# Mutations in a minibinder against a bacterial PilT domain protein

Target, a bacterial PilT domain protein: MIAVDTNILVRYAVKDDRNQAALATDFLARNRCFVLKTVLIELAWVLSSSAGYNLPRENVHERLLHILGLPDIETEDAAHVAQALTWYAEGMDFADALHLAGSVELAGLATFDRKFVATAEKLDAVPSVLLVR

Starting binder, 65 residues: DKDKRTLMKGFVKITEQFAKNKNESKSVRKGLYKTFLKLYEKKKPYLTEEQKKRVEELLEELKNQ

The site is mostly helical. Binder helix 1 lies across target Glu62, Leu65, His66 and Gly69 and continues toward target Ala82 and Leu85. Binder helix 2 covers target Gln83, Thr86, Trp87 and Glu90 and reaches target His61. The surface thus mixes nonpolar patches with polar and acidic side chains.

All structures and outcomes here are computed predictions, with no laboratory measurement behind them. Each variant is made from the running best, initially the starting binder, and compared with it. Residues belong to the binder unless marked as the target's.

## Variant 1: K13L

K13L is computed to be unfavorable and is not kept. Lys13, in helix 1, hydrogen bonds to the backbone of target Leu68 and Ile73. A leucine side chain cannot donate such bonds, which may contribute, but the variant has no reliable placement on the target from which to confirm this.

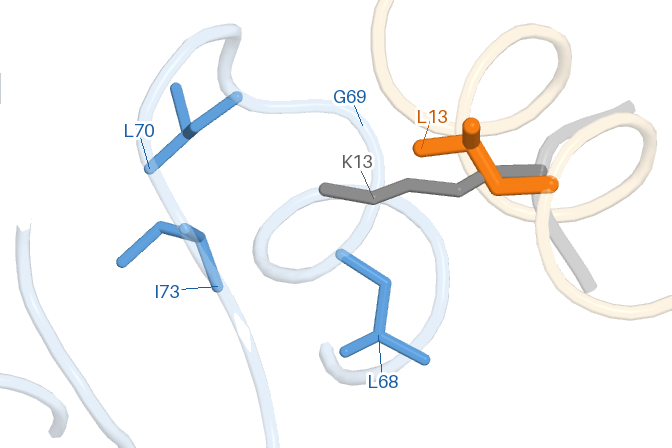
K13L laid onto the earlier pose, with the old side chain gray, the new one orange, and target Leu68, Gly69, Leu70 and Ile73 blue. Each close-up shows one of several predicted models, with close polar atoms joined by dashes; only those that persist from model to model count as bonds in the text.

## Variant 2: F18Y and G31W

With F18Y and G31W together, the modelled interaction gets weaker, and both are dropped. Phe18 in helix 1 rests against target Gln83, while Gly31 in helix 2 has no consistent partner. Both mutations add bulk, but the binding geometry becomes uncertain and neither can be singled out.

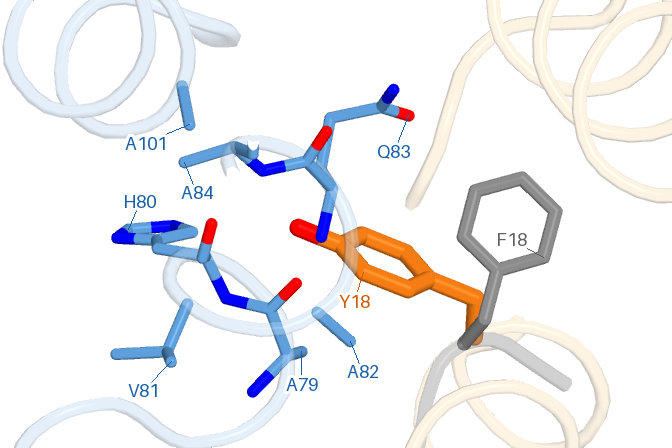
F18Y superposed on the earlier pose, near target Ala79, Ala82 and Gln83.

## Variant 3: G10S

Predicted affinity decreases with G10S, so glycine stays. Gly10 in helix 1 just grazes target Leu65, Leu68 and Gly69. The variant cannot be placed with confidence, but one reading is that the helix passes too close to the target for even a small side chain.

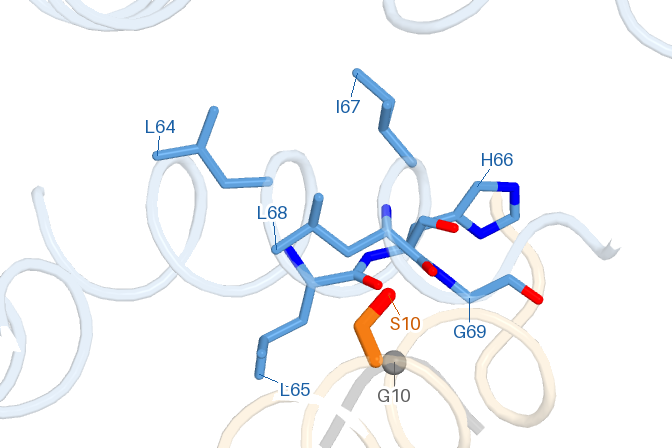
G10S laid onto the earlier pose, beside the target stretch from Leu64 to Gly69.

## Variant 4: T6S and Q17V

The pair T6S and Q17V is predicted to be harmful and is set aside. In helix 1, Thr6 sits against target His66, Gly69 and Leu70, and Gln17 against target Ala78. Serine removes a methyl group, while valine is shorter than glutamine and less suited to a helix. Either could matter, and no dependable pose distinguishes them.

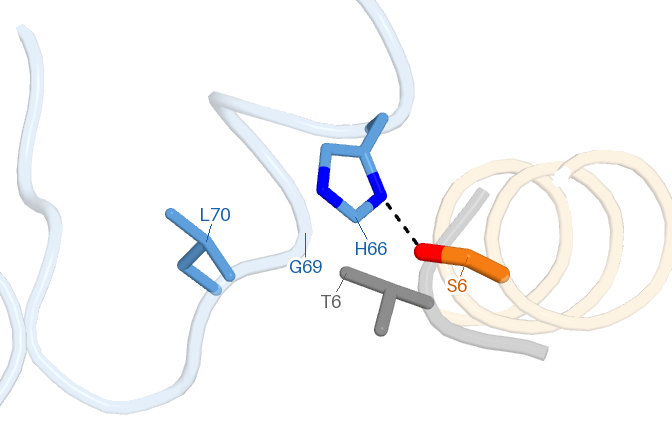
T6S with target His66, Gly69 and Leu70.

## Variant 5: G10V

G10V makes the modelled interaction weaker and is rejected. A branched, nonpolar side chain replaces the glycine that skims target Leu65, Leu68 and Gly69, and the placement is again uncertain. Since polar serine and nonpolar valine both lose, lack of room is a likelier cause than polarity.

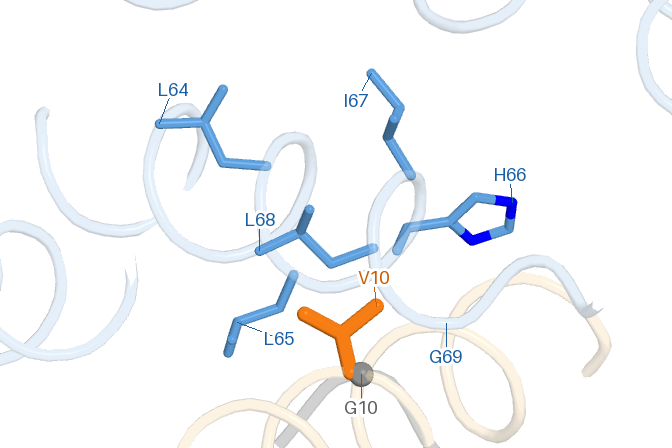
G10V superposed on the earlier pose, near target Leu65, Leu68 and Gly69.

## Variant 6: T6S

On its own, T6S is computed to be unfavorable, and the starting binder remains the running best. The mutation therefore carries a cost without Q17V. The threonine methyl plausibly helps fill the space by target His66, Gly69 and Leu70, although the serine's contacts cannot be reliably assigned.

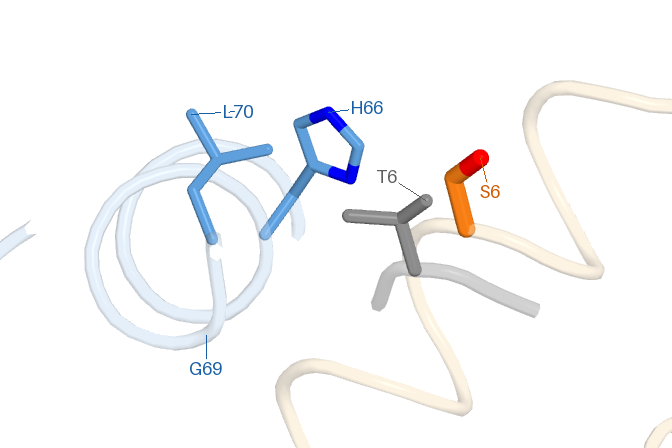
The T6S position facing target His66, Gly69 and Leu70.

## Variant 7: L7E

With L7E, predicted affinity increases greatly, and this variant becomes the running best. Glu7 in helix 1 lies against target Glu62, Leu65 and His66, just as leucine did. It also brings a negative charge near target Glu62, which would ordinarily be a liability.

Elsewhere, Lys4 gains a salt bridge to target Glu62, and Asn21 loses contact with target Ala79. Glu7 is one helical turn from Lys4 and may help orient it, while its methylene groups preserve some packing. This is an inference, and the contacts do not fully explain so large a gain.

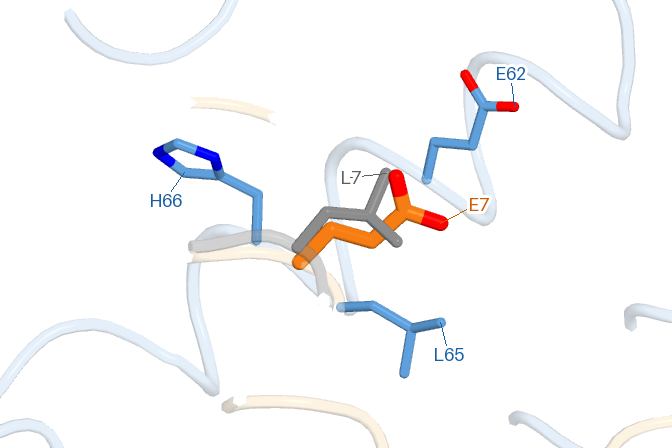
L7E with target Glu62, Leu65 and His66.

## Variant 8: T6K and E7L

Combining T6K with E7L is computed to be strongly unfavorable, so Thr6 and Glu7 stay. No trustworthy pose emerges. Restoring leucine opposite target Glu62 undoes the previous gain and could account for much of the loss. Lysine may also fit poorly in threonine's place by target His66, but its effect is not isolated.

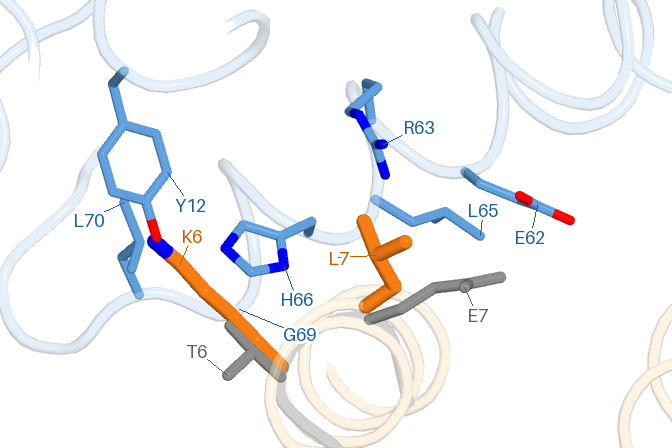
E7L and T6K laid onto the earlier pose, near target Glu62, Leu65, His66, Gly69 and Leu70.

## Variant 9: E7Q and K34L

When E7Q and K34L are introduced, the modelled interaction gets much weaker, and neither is retained. Gln7 still touches target Glu62, Leu65 and His66, and Asp3 gains a hydrogen bond to target His66, but the salt bridge from Lys4 to target Glu62 disappears. In helix 2, Leu34 loses the salt bridge that lysine made with target Asp124 and finds no stable contact.

Either lost charge pair could be responsible. Removing the apparent repulsion at position 7 is evidently not enough to compensate.

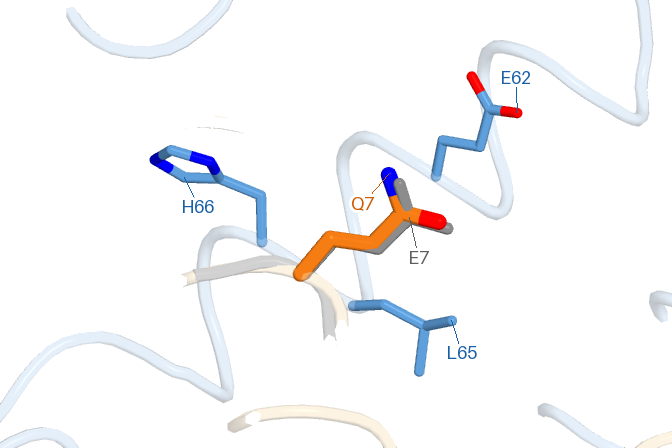
E7Q beside target Glu62, Leu65 and His66.

## Variant 10: L39Y

L39Y is predicted to be harmful and is discarded. Leu39 in helix 2 leans on target His61. Tyrosine keeps that contact, adds a hydrogen bond to the same histidine and reaches target Thr86 and Ala89. These contacts do not explain the loss, a reminder that touching more of the target need not improve a design.

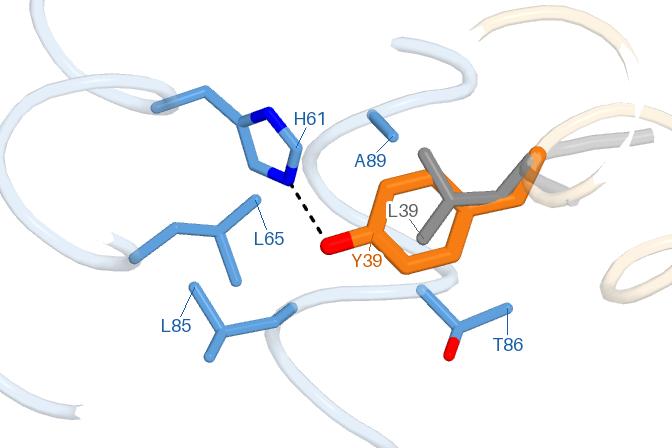
L39Y among target His61, Leu65, Leu85, Thr86 and Ala89.

## Variant 11: E24D and T35S

E24D with T35S leaves predicted affinity about the same, and the running best stands. Shortening loop residue Glu24 removes both its contact with target Val104 and its proximity to the like charge of target Glu105. In helix 2, Ser35 exchanges threonine's packing against target Thr86, Trp87 and Glu90 for a hydrogen bond to that glutamate. Lys42 loses its salt bridge to target Glu90, while Asn21 regains target Ala79. Gains and losses may roughly cancel.

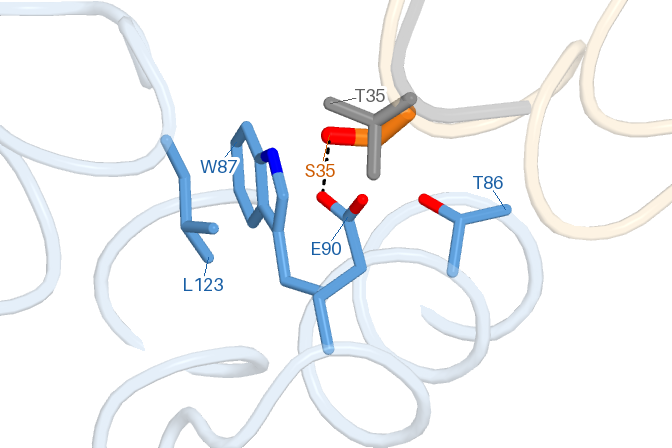
T35S with target Thr86, Trp87, Glu90 and Leu123.

## Variant 12: K13Y and F18I

Together, K13Y and F18I are computed to be favorable, and both join L7E in the running best. Tyr13 gives up lysine's hydrogen bonds to the backbone of target Leu68 and Leu70, and only brushes target Leu68, Thr75 and Ala78. Ile18 settles against target Ala82, whereas phenylalanine met target Gln83.

Further contacts appear between Asn21 and target Ala79, Val28 and target Val104, and Leu32 and target Thr86. The helices may seat better as a whole, though neither mutation can take the credit alone.

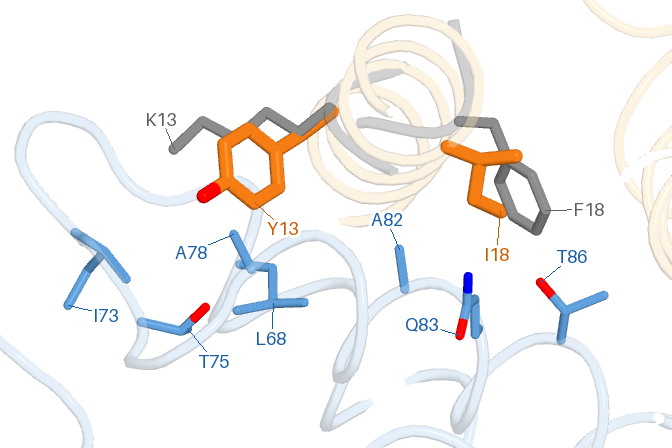
K13Y and F18I near target Leu68, Thr75, Ala78, Ala82 and Gln83.

## Variant 13: V28I

V28I is predicted to be harmless but no real improvement, so valine is retained. Both side chains reach from helix 2 to target Val104 and Val126. This nonpolar patch seems to accept the extra carbon without rewarding it.

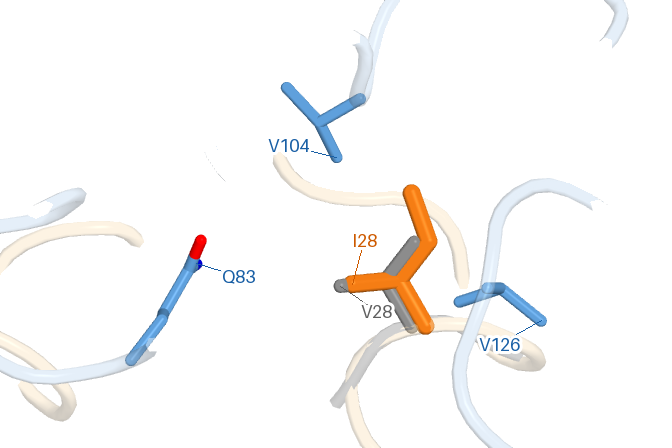
V28I with target Gln83, Val104 and Val126.

## Variant 14: F11Y

F11Y decreases predicted affinity and is not carried forward. Either ring at this helix 1 position makes only glancing contact with target Leu65. Farther away, Val28 leaves target Val104 and Leu32 leaves target Thr86, while Ile18 meets target Gln83 and Lys38 pairs with target Glu90. The hydroxyl might disturb the binder's own packing, but the local contacts offer no explanation.

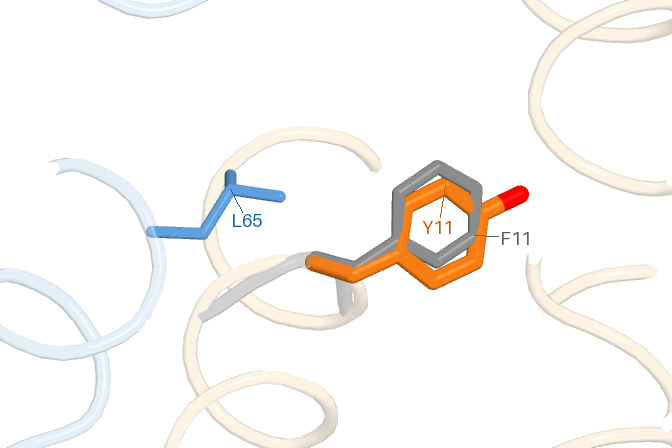
F11Y beside target Leu65.

## Variant 15: F36M

The modelled interaction is essentially unchanged by F36M, and phenylalanine stays. Both residues extend from helix 2 to target Thr86, suggesting that an aromatic ring is not required. Leu32 loses its contact with that threonine, perhaps offset as Ile18 and Glu24 engage target Gln83 and Lys38 forms a salt bridge with target Glu90.

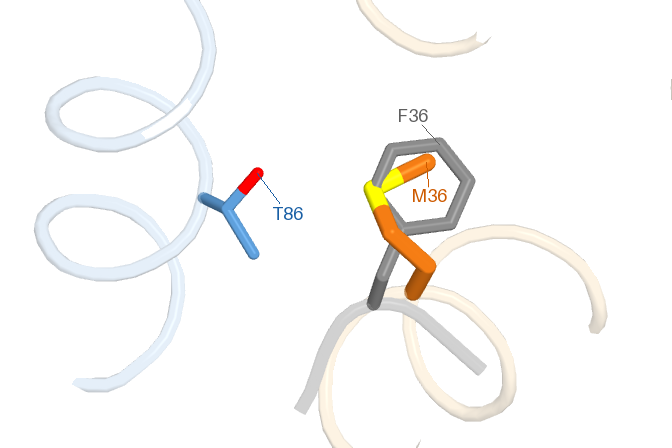
F36M beside target Thr86.

## Variant 16: D3T and L32N

The combination of D3T and L32N is predicted to be helpful and becomes the running best. In helix 1, Thr3 preserves aspartate's packing and backbone hydrogen bond with target His66. In helix 2, Asn32 still touches target Thr86 but hydrogen bonds to target Gln83, where leucine only packed.

Glu7 also gains contact with target His66 and Ile18 with target Gln83, and Gln17 shifts from target Ala78 to Ala82. Asn21 and Val28 release target Ala79 and Val104, respectively. Pairing one amide with another is an appealing explanation, but L32N is not tested apart from D3T.

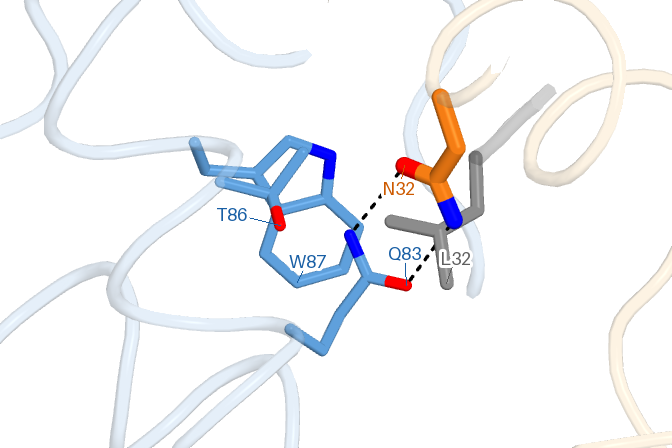
L32N with target Gln83, Thr86 and Trp87.

## Variant 17: V12I and I14V

V12I and I14V, both in helix 1, are together computed to be about neutral and are not adopted. Position 12 has no persistent target contact with either residue. Val14 keeps target Leu65 and Ala82 but no longer reaches target Leu85, and Asn32 loses contact with target Thr86. A somewhat smaller nonpolar side chain appears tolerable here, at least alongside V12I.

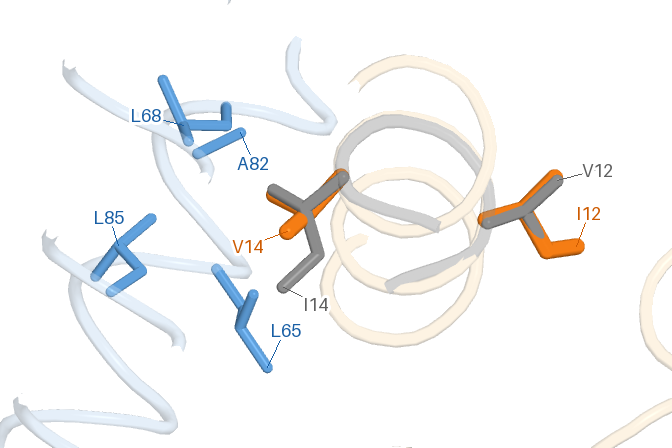
I14V and V12I with target Leu65, Leu68, Ala82 and Leu85.

## The design with D3T, L7E, K13Y, F18I and L32N

The overall best is variant 16: DKTKRTEMKGFVYITEQIAKNKNESKSVRKGNYKTFLKLYEKKKPYLTEEQKKRVEELLEELKNQ

Its predicted affinity is far higher than that of the starting binder, and its interface is modelled with confidence.

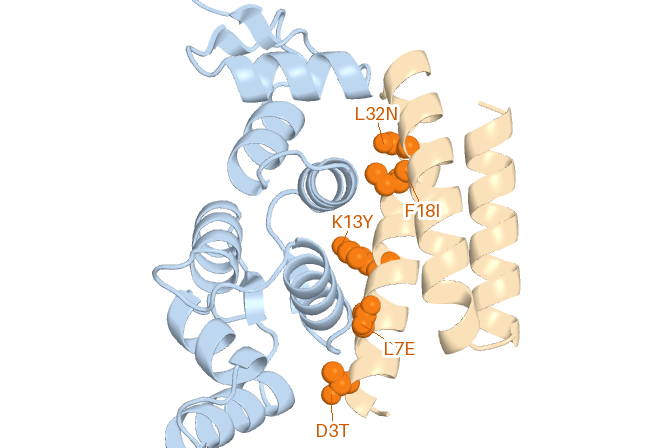
The whole final complex, with the target pale blue, the binder pale orange and the side chains that differ from the start as orange spheres.

## What this target wants from a binder

Along helix 1, the predictions favor threonine at position 6 and glycine at position 10, close to target Gly69. Most clearly, they favor glutamate at position 7, accompanied by a salt bridge from Lys4 to target Glu62. A branched nonpolar residue at position 14 covers target Leu65 and Ala82. Tyr13 and Ile18 are favored as a pair, with the tyrosine resting on target Leu68 in the final complex and the isoleucine on target Ala82 and Gln83.

Along helix 2, the favored surface is mixed. Valine or isoleucine serves at position 28, phenylalanine or methionine at 36, and leucine at 39. Asn32, favored together with Thr3, offers a hydrogen bond to target Gln83, while Lys38 and Lys42 pair with target Glu90 and Glu58, respectively.

The predictions argue against adding a side chain at position 10, trimming Thr6 to serine, or placing leucine at 13 or tyrosine at 11 or 39. The largest predicted losses come in the paired mutations that replace Glu7, so that residue is best retained even though its charge looks ill matched to the neighboring target glutamate.